# Fitting a nanobody to a GyrI-like protein

The target is a GyrI-like domain-containing protein from Euryarchaeota, or possibly one domain of it.

Target sequence: MEIKLKKTEEKQVAYIFYTGPVEDMGDLIGEIVDWMMAQNVEMTGPPYSAYYTSPAEVAPQDMQYEMGVPFAGQASEAGKVKIKTMPVQKVISAIHKGPYSEVGPVYEVLMNKVIEDGYQMIGAPIEIYFNSPMEVPESDLLTEIQFPVVKI

The site spans a helical stretch from E23 to M37, loop residues around M43 to P47, strand residues M67 and Y129, and a loop from S132 to P137.

Starting nanobody: QVQLVESGGGLVQAGGSLRLSCAASERLSRYYAMGWFRQAPGKEREFVAAINHDGDRTDYADSVKGRFTISRDNNKNTISLQMNSLKPEDTAVYYCAARFNFSSDNSEKRYRHWGQGTQVTVSS

The predicted pose of the binder on its target:
Amino acid sequence: MEIKLKKTEEKQVAYIFYTGPVEDMGDLIGEIVDWMMAQNVEMTGPPYSAYYTSPAEVAPQDMQYEMGVPFAGQASEAGKVKIKTMPVQKVISAIHKGPYSEVGPVYEVLMNKVIEDGYQMIGAPIEIYFNSPMEVPESDLLTEIQFPVVKI
Amino acid sequence: QVQLVESGGGLVQAGGSLRLSCAASERLSRYYAMGWFRQAPGKEREFVAAINHDGDRTDYADSVKGRFTISRDNNKNTISLQMNSLKPEDTAVYYCAARFNFSSDNSEKRYRHWGQGTQVTVSS
Repeated sequence: MEIKLKKTEEKQVAYIFYTGPVEDMGDLIGEIVDWMMAQNVEMTGPPYSAYYTSPAEVAPQDMQYEMGVPFAGQASEAGKVKIKTMPVQKVISAIHKGPYSEVGPVYEVLMNKVIEDGYQMIGAPIEIYFNSPMEVPESDLLTEIQFPVVKI
Repeated sequence: QVQLVESGGGLVQAGGSLRLSCAASERLSRYYAMGWFRQAPGKEREFVAAINHDGDRTDYADSVKGRFTISRDNNKNTISLQMNSLKPEDTAVYYCAARFNFSSDNSEKRYRHWGQGTQVTVSS
């Protein structure tokens, strides 16, 4: 598994903060895409999630996370959809190829790397979804896991 | 604006064929997986078939597998349902629907956009 230290790009995102099961994330993305069509703006990259709770620690209905999509153009917030700028951040990251249920070991490897290299996490882990189960078999799913960090 | 419009319904004898079409807006066609549902009189609406936005993955209800084929024409922003070996049990209003797909869950609640429906009647 290749681990990378890199800087992200500044980007404008439309997002929804949600409390509920993670299987609802496709509905959240759909709501954001509907908002984009209504606002006449364009998606500029893959959807992401940021997780504020862990499935090991809370019941599925109590998961807290945001789903978001980067976009270009001018738009106004509406309904549940919020807008923010994600700043340039240093991340320690890896790409997981495979089912989402098998991502756990990647988190362990990344956390160990953060500790080994003298970094501290400054935000929630981010997952970036380059494809979906309707596009490829689960074995070919590509998910980037990013740990936002700062050097101690 | 109307985002999904079905056509191609009608009356057909058992054993016959029909082809349904659904026209979608360019933006909806670009971002969404598409599918067909049907509702017979007095019954709940049920899943029939789905196709992803690239057209290379499909899913079918067991009751239509081998008889129905979903396809996609990206140049025309349309999806089609070729229905062969039709049975009286296939009589229903057929709806085109769209969802942003992040799982293989084809339950009705995941579909955010719906057409008005087209009637298919299969006589015995």

Positions are numbered sequentially along each chain, not by an antibody scheme, and swaps are always in the binder. Every structure and every shift in binding here is computed, with no measurement behind it. The starting design, our first running best, has no reliable pose on the target.

## 1. Positions 27 and 100

Problem: Neither old residue has a known contact. What do R to L at position 27 (CDR1) and F to W at position 100 (CDR3) do?

Solution: The candidate comes out behind in the prediction. It has no dependable pose, so contacts cannot say why.

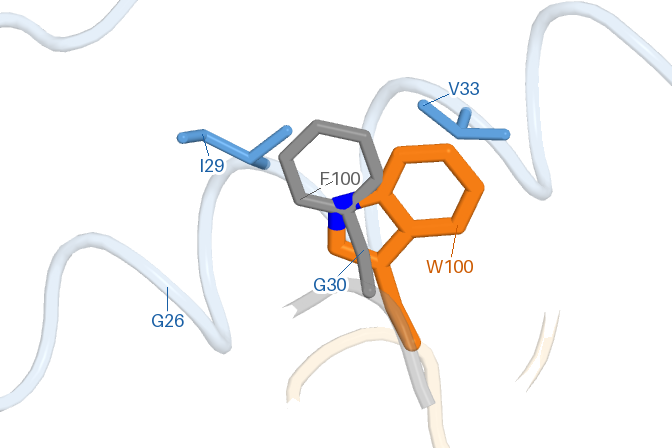
F to W at position 100 near target G26, I29, G30 and V33, with the old side chain gray, the new one orange and target residues blue. Only one of the repeated predictions is pictured each time, with dashes for its possible hydrogen bonds; the text goes by what most predictions agree on, which may be fewer bonds.

## 2. Positions 32 and 112

Problem: Again without known contacts, how do Y to W at position 32 (CDR1) and R to H at position 112 (CDR3) fare?

Solution: The pair is predicted to be harmful, and the binder's placement stays uncertain.

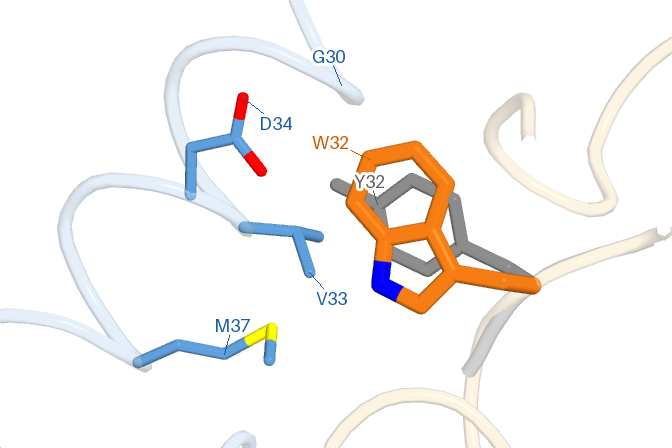
Y to W at position 32, near target G30, V33, D34 and M37.

## 3. Positions 32 and 102

Problem: What about Y to M at position 32 with F to P at position 102 (CDR3), replacing rings whose partners are unknown?

Solution: This candidate is less likely to bind, by the model. No trustworthy pose emerges to explain it.

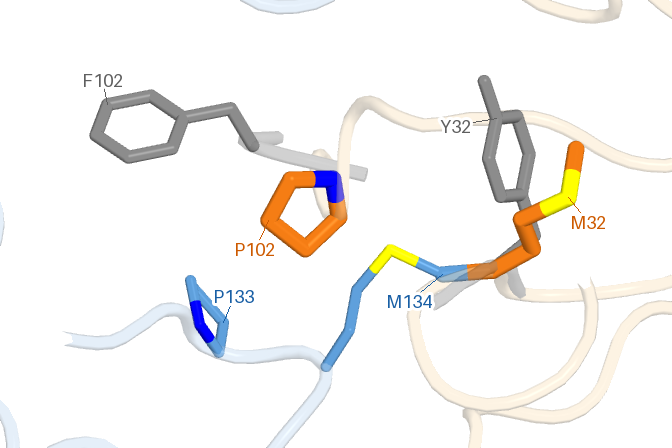
F to P at position 102 and Y to M at position 32, with target P133 and M134 and the old binder laid onto the new pose.

## 4. Position 27

Problem: Binder R27 has no established partner. What does R to F at position 27 do alone?

Solution: It is expected to reduce affinity, for reasons the unsettled pose leaves open.

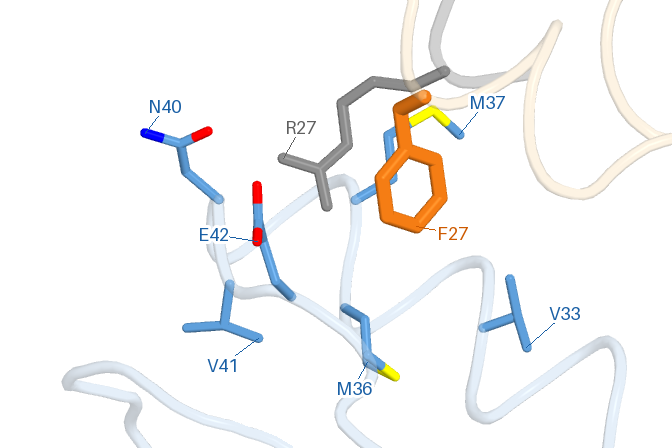
R to F at position 27, near target M36, M37, N40 and V41.

## 5. Positions 56 and 102

Problem: D to E at position 56 (CDR2) and F to Y at position 102 are conservative swaps at residues with no known contacts. Do they matter?

Solution: Together they are predicted to destabilize the complex, still with no convincing pose.

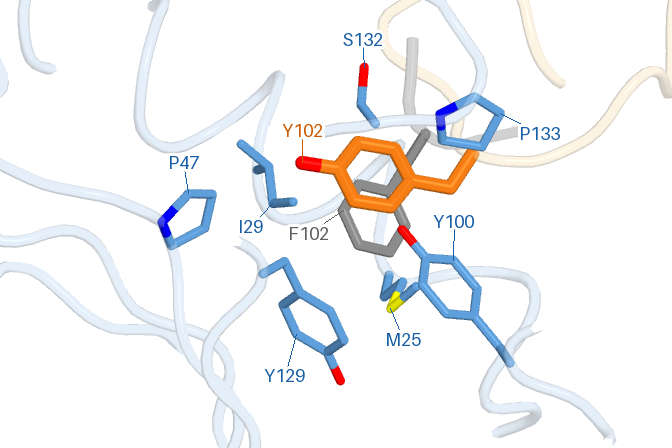
F to Y at position 102, near target M25, I29, P47 and Y129.

## 6. Positions 32 and 112

Problem: Y to D at position 32 and R to L at position 112 make the binder more negative. With no old contacts to guide you, what do you expect?

Solution: The prediction puts this candidate behind, and it too lacks an interpretable interface.

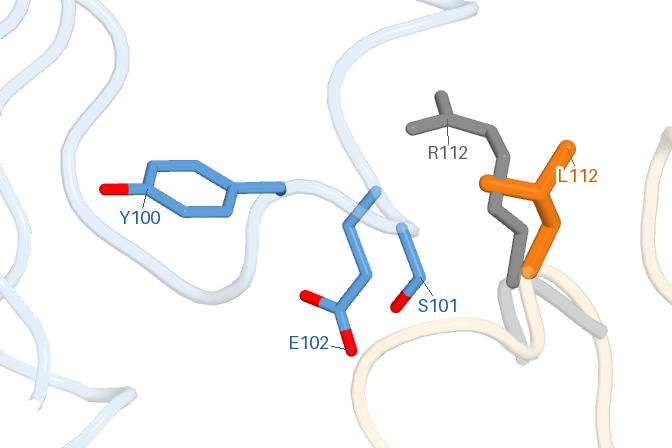
R to L at position 112, with target Y100, S101 and E102 and the old binder laid onto the new pose.

## 7. Positions 57 and 100

Problem: Neither old side chain has a defined partner. How do R to Y at position 57 (CDR2) and F to V at position 100 fare?

Solution: The candidate comes out ahead in the prediction, gains a credible pose and becomes the running best. Binder Y57 rests on target M134, and binder V100 on target I29 and G30. A ring suits methionine, and compact valine may fit the helix better than phenylalanine or tryptophan, though neither swap can be credited alone.

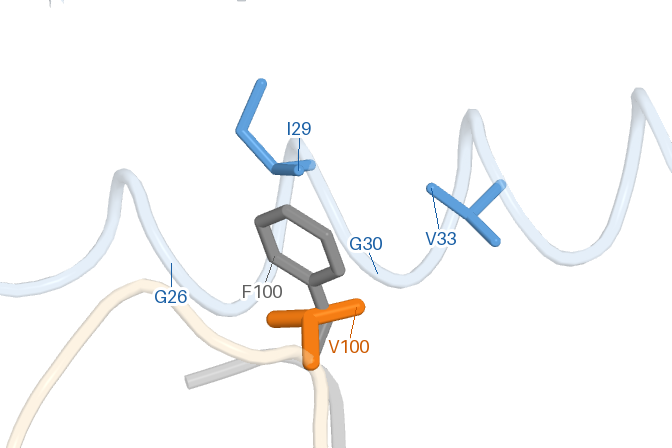
F to V at position 100, near target G26, I29, G30 and V33.

## 8. Position 57

Problem: Binder Y57 lies against target M134. What does Y to F at position 57 change?

Solution: The swap is predicted to be harmless but no real gain, so Y57 stays. Phenylalanine makes the same contact, suggesting the hydroxyl contributes little.

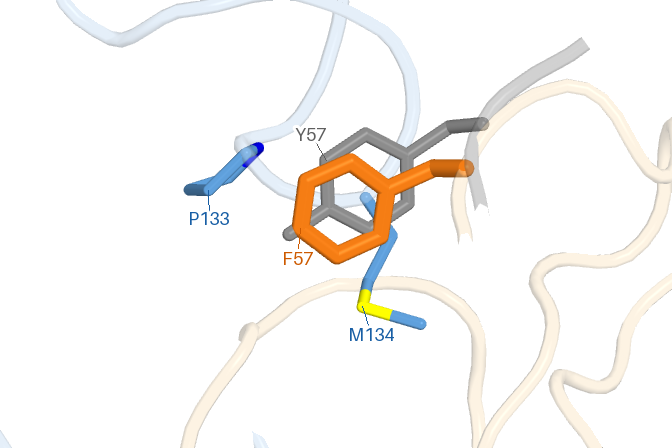
Y to F at position 57, near target P133 and M134.

## 9. Position 31

Problem: Binder Y31 (CDR1) touches target V33 and M43 and hydrogen-bonds to target E42. What follows from Y to N at position 31?

Solution: Affinity is expected to fall sharply, and the pose becomes unreliable. Asparagine is probably too short to cover that nonpolar surface.

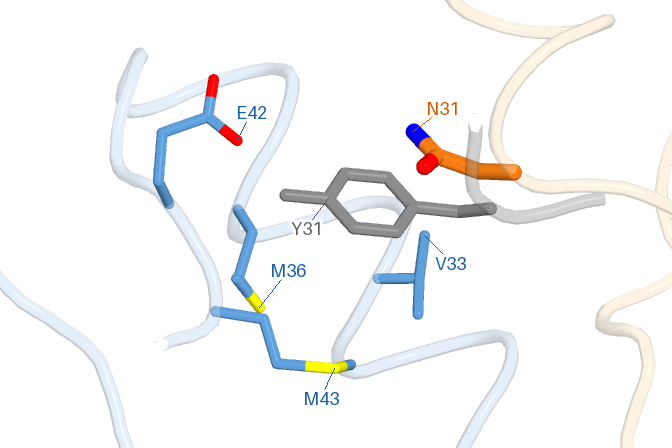
Y to N at position 31, near target V33, M36, E42 and M43.

## 10. Positions 33 and 57

Problem: Binder A33 (CDR1) only grazes target M134, while binder Y57 leans on it. What about A to V at position 33 with Y to F at position 57?

Solution: The pair is predicted to stabilize the complex and enters the running best. Binder V33 now packs against target M134, and binder F57 extends to target E135 and V136. This comes despite binder R27 losing hydrogen bonds to target N40 and V41, and binder Y31 leaving target V33. Since F57 alone was neutral, valine's added bulk likely makes the difference, perhaps in concert with the ring.

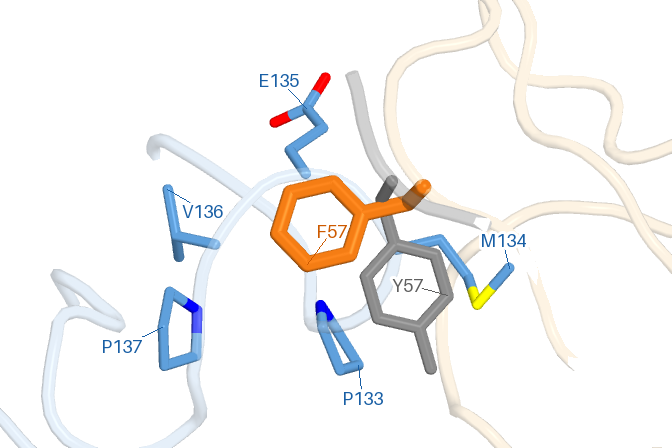
Y to F at position 57, along target P133 to P137.

## 11. Positions 26 and 102

Problem: Binder E26 (CDR1) has no lasting contact, while binder F102 nestles among target M25, G26, P47, M67 and Y129. How do E to N at position 26 and F to Y at position 102 fare?

Solution: The model finds binding less likely. Binder N26 stays unengaged. Binder Y102 keeps target P47 and Y129 but trades the rest for I29 and S132, and binder N101 loses a hydrogen bond to S132. The hydroxyl may fit poorly in this largely nonpolar pocket, though the swaps are not separated.

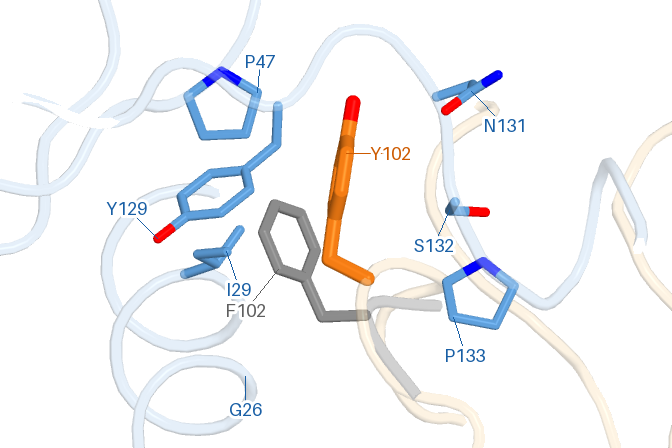
F to Y at position 102, near target I29, P47, Y129 and S132.

## 12. Positions 57 and 104

Problem: Binder F57 covers target M134 to V136, and binder S104 (CDR3) brushes target P133 and M134. What do F to S at position 57 and S to P at position 104 do?

Solution: They are expected to reduce affinity. Binder S57 reaches only target M134, and binder P104 skims target E23. Binder N101 and F102 gain packing around target S132, but hydrogen bonds from binder N101's backbone to S132 and from binder R110 to target E23 disappear. Either the missing ring or a proline-shifted loop could be responsible.

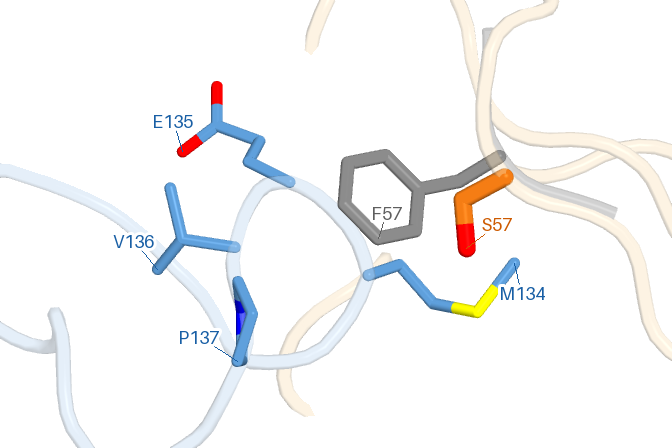
F to S at position 57, near target M134 to P137.

## 13. Position 31

Problem: Binder Y31 now rests only on target M43. What does Y to R at position 31 do?

Solution: It is predicted to be helpful and joins the running best. Binder R31 spans target M43 and P47. Binder N101 gives up one hydrogen bond to target S132 but packs against it and bonds to the backbone of target M134. With no salt bridge formed by R31, reach seems the likely explanation, which also fits short asparagine's poor showing.

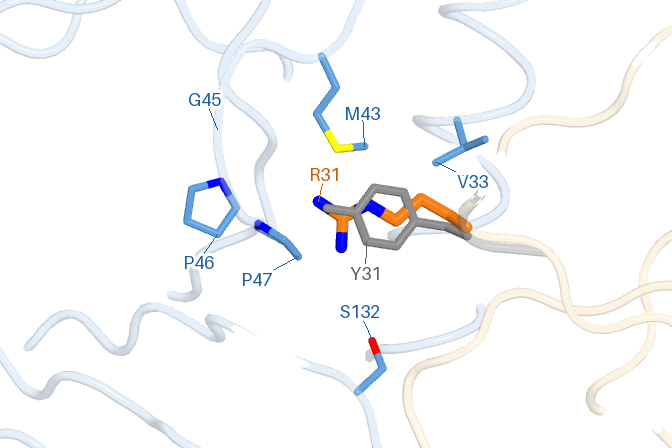
Y to R at position 31, near target M43, G45, P46 and P47.

## 14. Positions 101 and 110

Problem: In CDR3, binder N101 packs and hydrogen-bonds with target S132 and M134. Binder R110 bonds to target E23's backbone and forms salt bridges with target D24 and D27. What about N to D at position 101 with R to G at position 110?

Solution: The candidate comes out far behind in the prediction. Binder D101 keeps similar contacts, but G110 holds nothing. Binder K109 picks up target D24, and binder R112 the backbone of target D27, apparently without compensating. Losing arginine plausibly costs most, though the added negative charge may also hurt beside this acidic target.

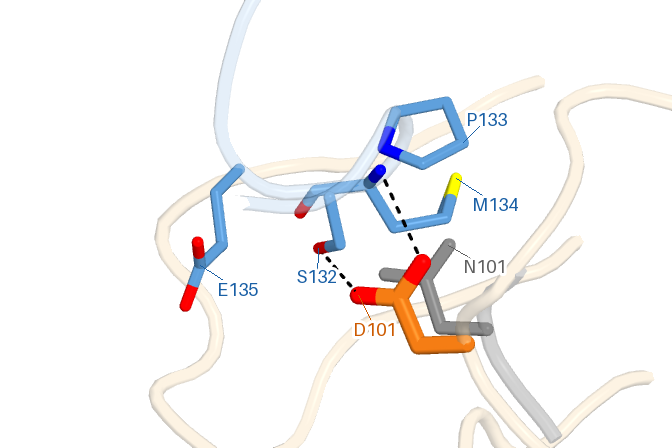
N to D at position 101, near target S132 to E135.

## 15. Positions 101 and 110

Problem: Binder N101 still holds target S132 and M134, and binder R110 the acidic patch. How does N to W at position 101 fare with R to G at position 110?

Solution: The pair is predicted to destabilize the complex greatly, and no firm pose survives. Tryptophan may crowd the target loop, on top of the lost salt bridges.

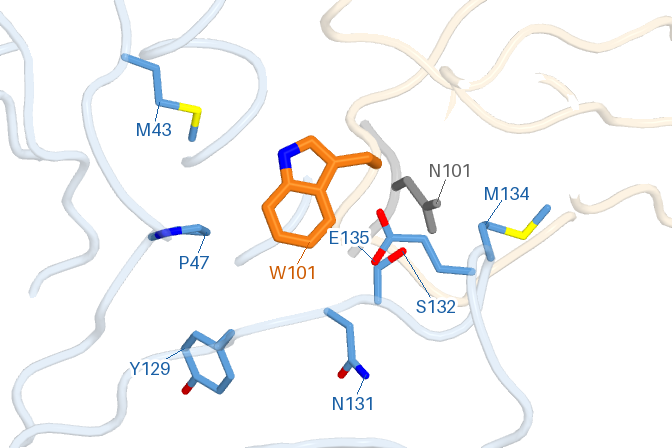
N to W at position 101, near target P47, Y129, S132 and M134.

## 16. Positions 58 and 102

Problem: Binder T58 (CDR2) hardly meets target M134, while binder F102 contacts target M25, G26, M67 and Y129. What do T to V at position 58 and F to L at position 102 do?

Solution: Binding becomes much less likely, by the model. Binder V58 remains marginal. Binder L102 touches target G26, I29 and Y129 but loses M25 and M67. Leucine probably underfills the pocket, although valine may share the blame.

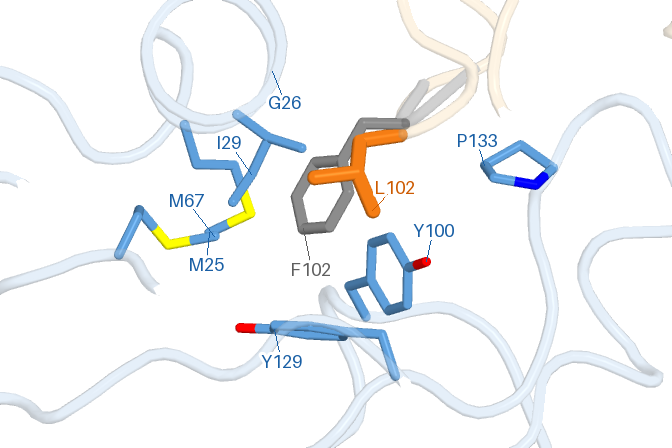
F to L at position 102, near target M25, G26, I29, M67 and Y129.

## 17. Positions 57 and 99

Problem: Binder F57 lies along target M134 to V136, and binder R99 (CDR3) just grazes M134. What follows from F to L at position 57 and R to D at position 99?

Solution: The swaps are predicted to be very harmful, leaving no dependable pose. Losing the ring or reversing the charge might each explain it.

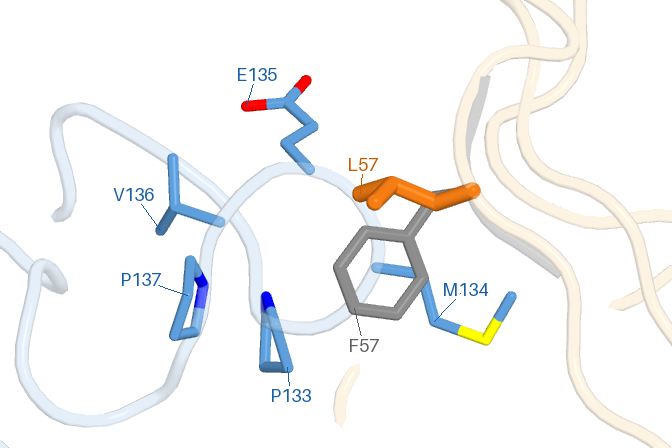
F to L at position 57, near target P133 to P137, with the variant laid onto the earlier design's pose.

## What this target wants

The overall best is candidate 13, carrying R31, V33, F57 and V100. It comes out far ahead of the start in the prediction, with a moderately confident interface.

Final nanobody: QVQLVESGGGLVQAGGSLRLSCAASERLSRRYVMGWFRQAPGKEREFVAAINHDGDFTDYADSVKGRFTISRDNNKNTISLQMNSLKPEDTAVYYCAARVNFSSDNSEKRYRHWGQGTQVTVSS

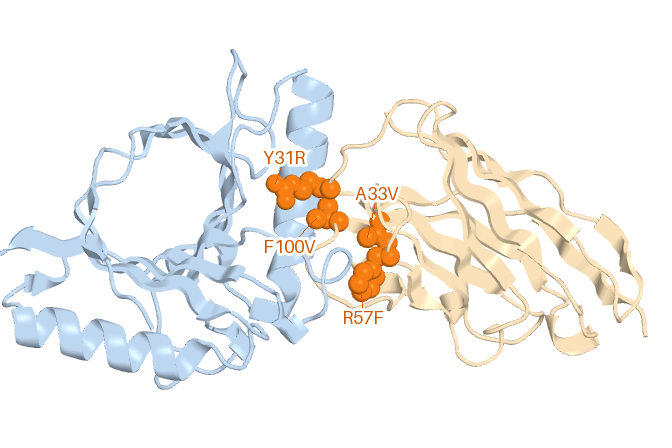
The whole final complex, with the target pale blue, the binder pale orange and side chains that differ from the start as orange spheres.

The predictions favor surrounding target M134 with a valine at binder position 33, an aromatic ring at 57, and hydrogen-bonding asparagines at 52 and 101. They favor compact V100 against target I29 and G30, phenylalanine at 102 among target M25, G26, M67 and Y129, and a long side chain at 31, with arginine reaching target M43 and P47.

The acidic helix suits positive and hydrogen-bonding partners in the model. Binder R110 pairs with target D24 and D27, while binder R112 forms a salt bridge with target D34, which also hydrogen-bonds to binder Y32 and H113.

The predictions argue against asparagine at 31. Less certainly, since these swaps came in pairs, they disfavor losing the ring at 57, replacing F102 or N101, removing R110, and adding negative charge in CDR3.